The target is the UPF0250 protein ECTOBSL9_1706 from Ectothiorhodospiraceae, or possibly one domain of it: MSDHSETPLLDDAFPCQFPVKVMGASVPEFHERVEAIVRRHVPEVSSQAFSSRPSRNGRYVAITVVVQAQSRQHMDALYQDLTACELVTMAL

Our starting binder is a nanobody: QVQLVESGGGLVQAGGSLRLSCAASGFRYVEDKYGWYRQAPGKQRELVAAILLGYILFYADFVKGRFTISRGNAKNTVYLQMNSLSVEDTAVYYCATNVSMEFDNHDDRYWGQGTQVTVSS

Predicted starting complex, target first:
């Protein structure tokens, strides 16, 4: 009979590569701010790991960065800082 | 080879509840971004809710508080509990991977066939 526990089985997946997508203001400071936040939590991340694209209507920019996620606590801290940034509309 | 199969849609009276399920198979690895989208007739598909890494949750503003996304015991099962439904929630609901807001059209996203939700007044 299968285990019905809600225990997060995804903790066993760490470390893993995870594509963080950050959407926010279409201003030069947005990219700099996102990079600073990510490097504070993933200091080894390569500049080549970042990519950005404007939204279809040009109102925002989406930045994708693939990070090595070390733990639940690591990703919680990263997402908390991203969502607290006033230039960030959403982090997925 | 990857397949997403939605179920649980149907006809429900306004104020009622439905629970949608999504069973995913064919992944070689644990998929860590799932979401639900919906598409009403004549409208574009829109993100409803997402779950990342099994625990990081997002809800669109229009559904916050009424819907709950969750993972099942199996890593590849995702649910959407929908409460307090209104006629405006009538749509085909799609389970998807690699979720994004609205414009991402060239990723490795997979979609299910969709499940119809119809809310009558």

We number sequentially along each chain, without an antibody scheme. All structures and effects here are computed rather than measured, with each effect drawn from comparing the scores of predicted interfaces.

The site spans helices and strands. In the binder's CDR2, L52 and L53 rest on target F18, F58 meets target M90, and Y55 lies against target R72 and D76, hydrogen bonding to the latter. K33 in CDR1 hydrogen bonds to the backbone of target L92. In CDR3, M101 contacts target M23 and M90, F103 meets target S55 and Y60, and H106 touches target R53. Each trial changes the best binder so far, which we call the parent sequence.

## Trial 1

G54Q, Y55L and H106Q together come out far behind in the prediction. Leucine cannot make tyrosine's hydrogen bond to target D76, which may matter. The variant has no reliable placement, so its new contacts are unknown, and we keep the parent sequence.

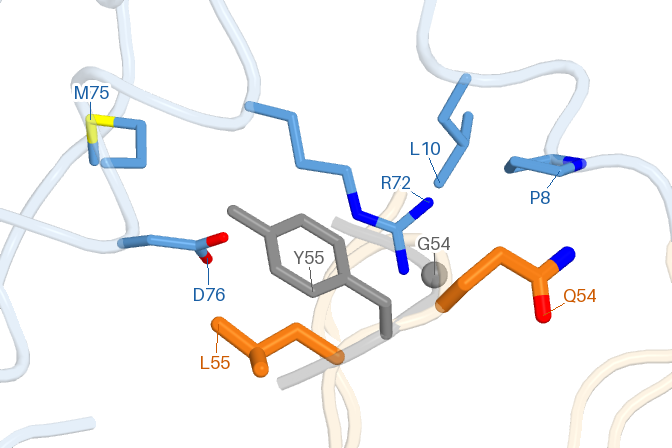
Y55L and G54Q overlaid on the parent pose, with old side chains gray, new ones orange, and target L10, R72 and D76 blue. Dashes in these pictures mark polar contacts in a single prediction; the text follows the consensus of the predictions, so the two can differ.

## Trial 2

G54L, Y55K and M101I are computed to be strongly unfavorable. Lysine might pair with target D76, but it also brings positive charge toward target R72 and gives up the aromatic ring. Without a dependable pose, that remains conjecture.

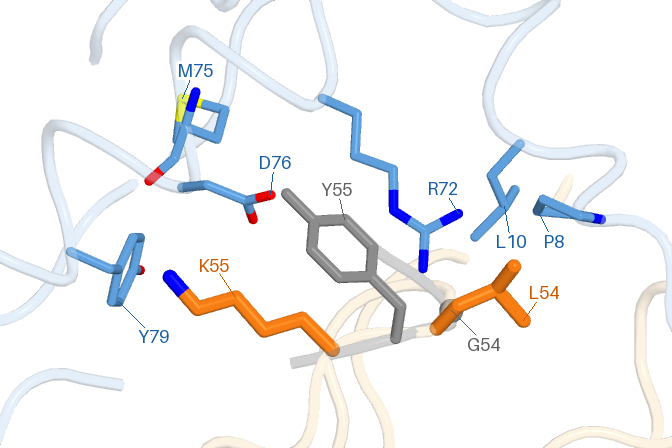
Y55K and G54L on the parent pose, beside target L10, R72 and D76.

## Trial 3

With K33A, Y55G and E102G, the design is far inferior by the score. The side chains that hydrogen bond to target L92 and D76 are gone, plausibly explaining why no convincing complex emerges.

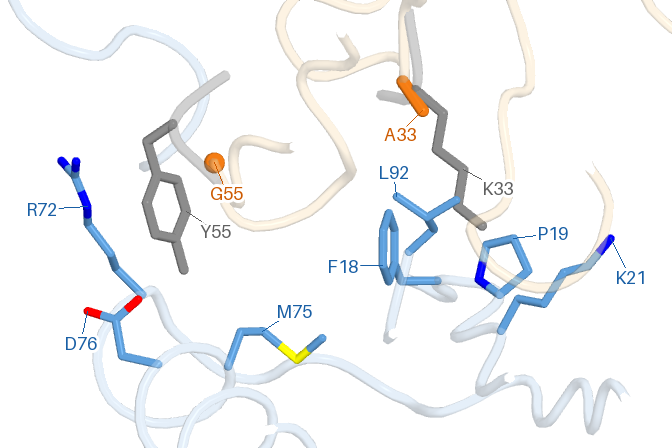
Y55G and K33A overlaid on the parent pose, with target R72, D76 and L92.

## Trial 4

L52R, F103G and H106P fall well behind in the prediction, leaving the pose uncertain. A charge replaces the leucine beside target F18, while CDR3 loses the aromatic rings that meet target S55, Y60 and R53. Any of these could be costly.

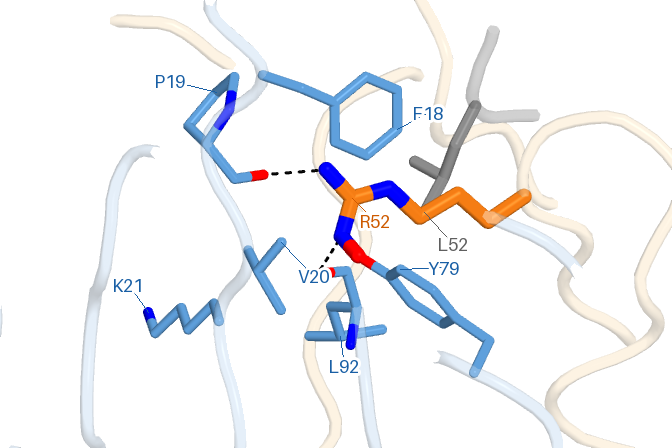
L52R with target F18, Y79 and L92.

## Trial 5

Now take L52K, L53G and Y55G, which are computed to be highly unfavorable. CDR2 gives up its hydrophobic cover for target F18 along with the tyrosine at target D76, perhaps leaving too little to hold the binder in place.

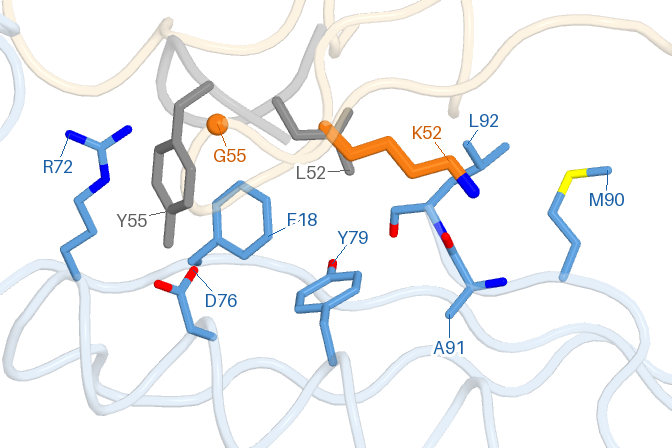
Y55G and L52K on the parent pose, near target F18, R72 and D76.

## Trial 6

By the score, K33I, Y55D and M101V are greatly inferior, and no clear pose results. Isoleucine cannot donate lysine's hydrogen bond to target L92, and aspartate could repel target D76. We cannot separate these effects from the valine's.

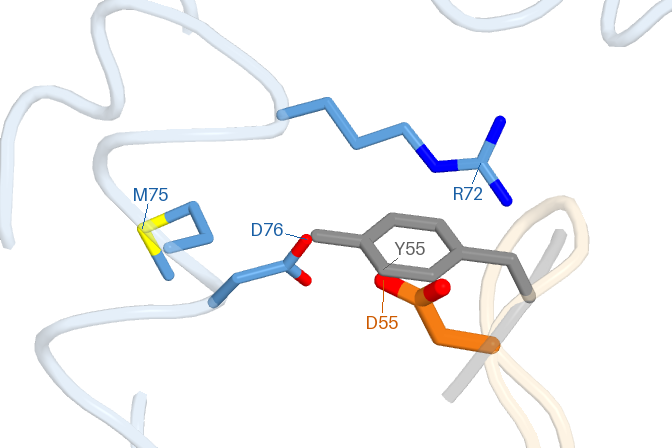
Y55D overlaid on the parent pose, with target R72, M75 and D76.

## Trial 7

V30Y and D32F put the design far behind in the prediction. Neither original CDR1 residue touches the target consistently, and the variant cannot be placed reliably, so the contacts do not explain this loss.

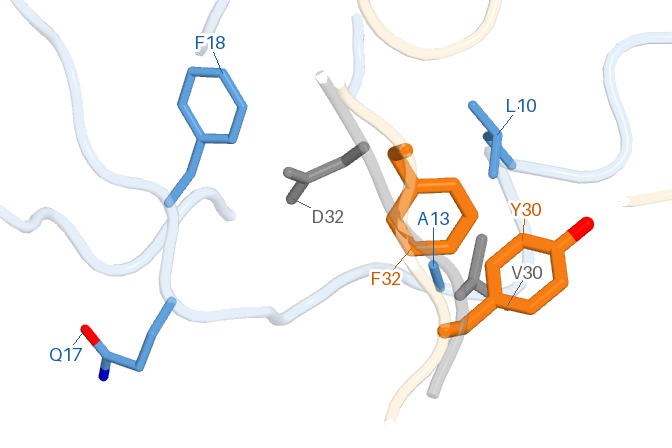
D32F and V30Y on the parent pose, with target L10, A13 and F18.

## Trial 8

The combination of G54M, F103V and D104E is computed to be very unfavorable. Binder G54 and D104 only graze the target, whereas F103 leans on target S55 and Y60. Valine may be too short there, though we have no trustworthy pose to check.

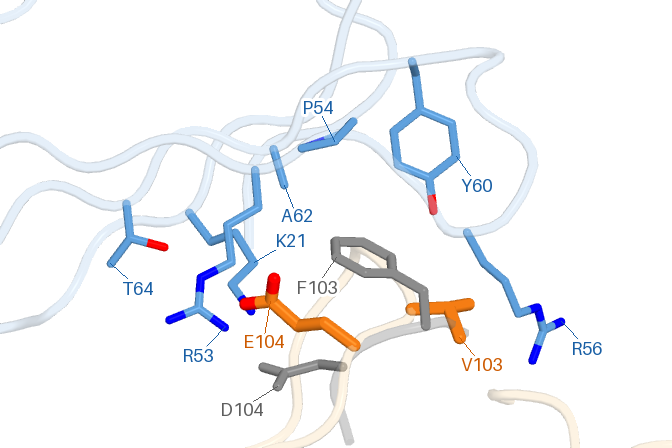
F103V and D104E overlaid on the parent pose, near target K21, R53 and Y60.

## Trial 9

L53P, G54E and F58V give a far inferior design by the score, with its placement unresolved. Proline may distort CDR2 beside target F18, and valine offers target M90 less surface than phenylalanine does.

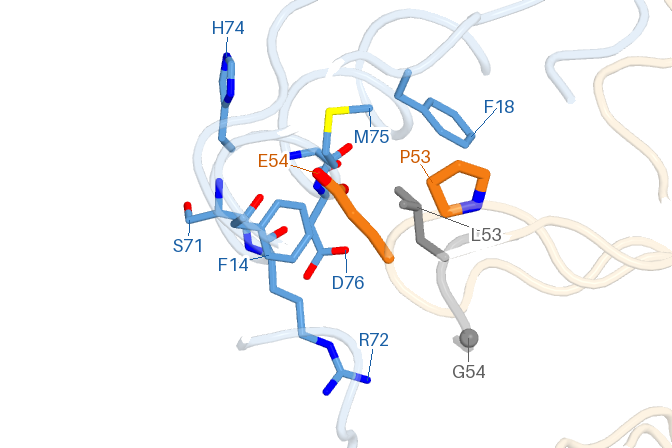
L53P and G54E on the parent pose, with target F14, F18 and M75.

## Trial 10

In the prediction, G54F and I56Y come out far behind. Binder G54 merely brushes target L10, and binder I56 has no regular partner. The new rings yield no credible pose, perhaps because the loop needs glycine's small size or flexibility.

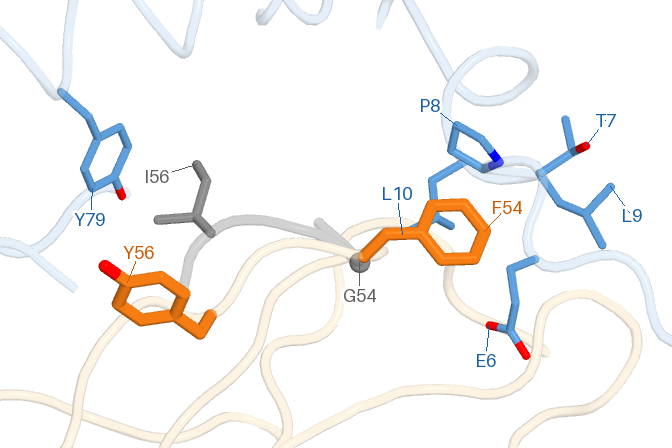
G54F and I56Y overlaid on the parent pose, beside target P8, L10 and Y79.

## Trial 11

Pairing F58S with F103Y is computed to be strongly unfavorable, and the pose becomes doubtful. Losing the ring against target M90 seems the likelier cause, but the added hydroxyl near target Y60 could also contribute.

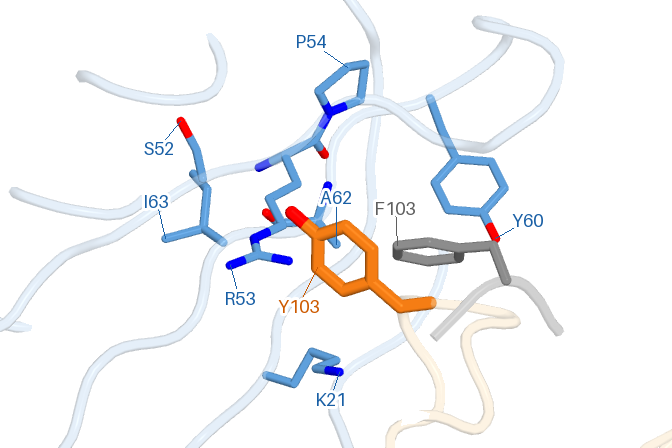
F103Y on the parent pose, with target K21, R53 and Y60.

## Trial 12

D32L and E102N are markedly inferior by the score. Binder D32 has no stable contact, and binder E102 only skims target Y60, so the contacts offer no explanation for the loss of a defined pose. The starting design remains the parent sequence.

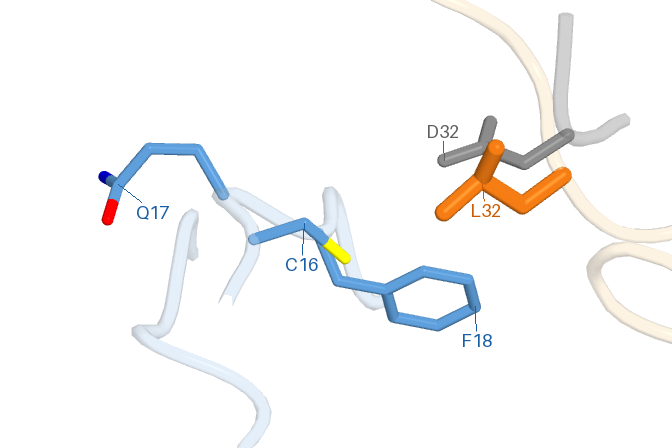
D32L with target C16, Q17 and F18.

## Trial 13

G54Q and Y55Q come out a long way behind in the prediction, with no secure placement. Glutamine can form hydrogen bonds but lacks the broad ring that rests on target R72 and D76. Losing the glycine may matter too.

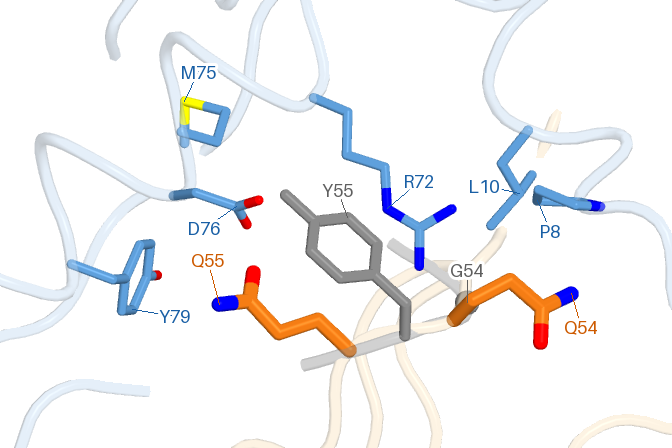
Y55Q and G54Q overlaid on the parent pose, near target L10, R72 and D76.

## Trial 14

L52W and M101V come out far ahead in the prediction. Where leucine meets just target F18, tryptophan reaches target L10, A13, F14, C16, F18 and M75, a nonpolar patch well suited to its large ring. Valine keeps methionine's contacts with target M23 and M90.

The pose also shifts, bringing binder framework residue L47 onto target L92 and binder L53 onto target L10. The contacts suggest a role for tryptophan, but neither change is tested alone. Both enter the parent sequence.

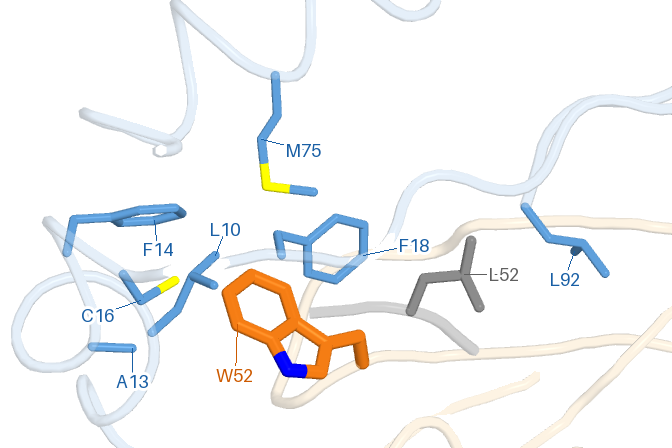
L52W among target L10, A13, F14, C16, F18 and M75.

## Trial 15

Adding S100E and N105R is computed to be highly unfavorable. Binder S100 lightly touches target K21 and L92, while binder N105 has no lasting partner. Glutamate may be too bulky there, but the variant's pose is too uncertain to tell. We keep neither change.

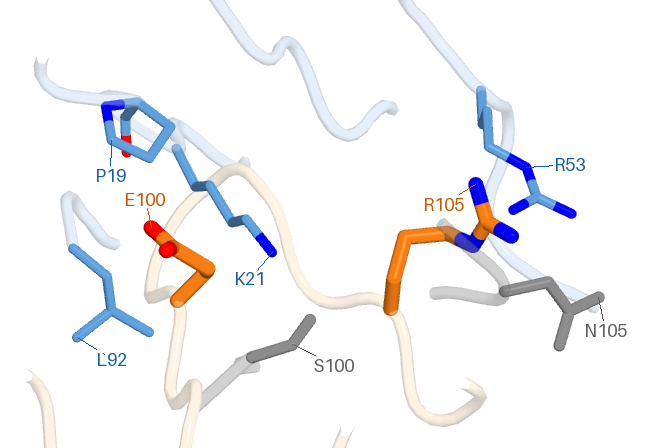
S100E and N105R on the parent pose, with target K21, R53 and L92.

## Trial 16

V101T, E102L and N105E are superior by the score. Threonine, similar to valine in size but more polar, keeps target M23 and trades target M90 for target K21. Binder position 102 loses the contact it has with target S55 in the parent sequence, position 105 still has no consistent partner, and binder L53 leaves target L10. These contacts do not clearly explain the gain, and the changes carry forward together.

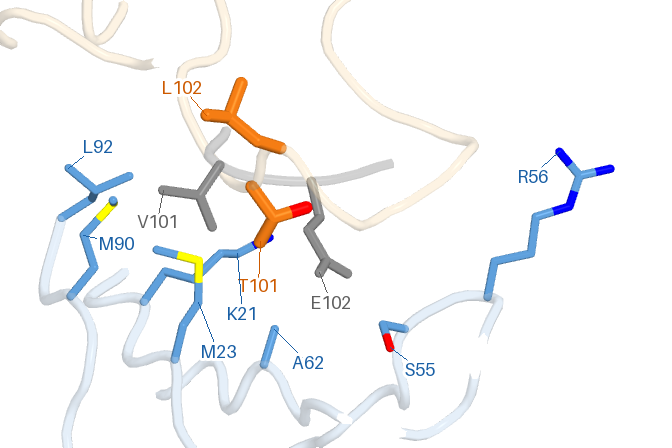
V101T and E102L with target K21, M23, S55 and M90.

## What the predictions favor

The best design carries L52W, M101T, E102L and N105E. It comes out far ahead of the start in the prediction, with a moderately confident interface.

Here is its sequence: QVQLVESGGGLVQAGGSLRLSCAASGFRYVEDKYGWYRQAPGKQRELVAAIWLGYILFYADFVKGRFTISRGNAKNTVYLQMNSLSVEDTAVYYCATNVSTLFDEHDDRYWGQGTQVTVSS

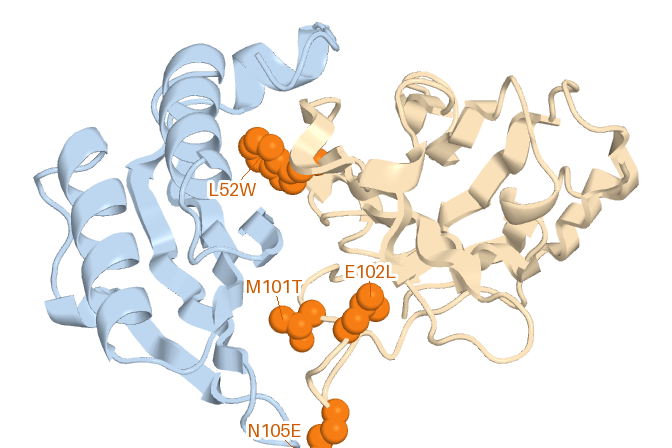
The final complex, with the target pale blue, the binder pale orange, and side chains that differ from the start as orange spheres.

So what does this target want? The predictions favor an aromatic CDR2. Binder W52 covers the nonpolar patch around target F18, and binder F58 rests on target M90 and L92. Binder Y55 lays its ring against target L10, R72 and M75 while hydrogen bonding to target D76.

Around these, the binder's aliphatic L47, L57 and V99 gather on target L92, and its K33 donates hydrogen bonds to the backbone of target P19 and L92. A compact side chain at binder position 101 fits beside target K21 and M23.

The predictions disfavor combinations that replace binder G54 or Y55, put positive charge at 52, or remove the donor at 33 or the ring at 58. Those changes always come with others, so treat each as a caution. For better predicted binding, keep the glycine and the hydrogen bond donors, and give the target's nonpolar patch a large aromatic side chain.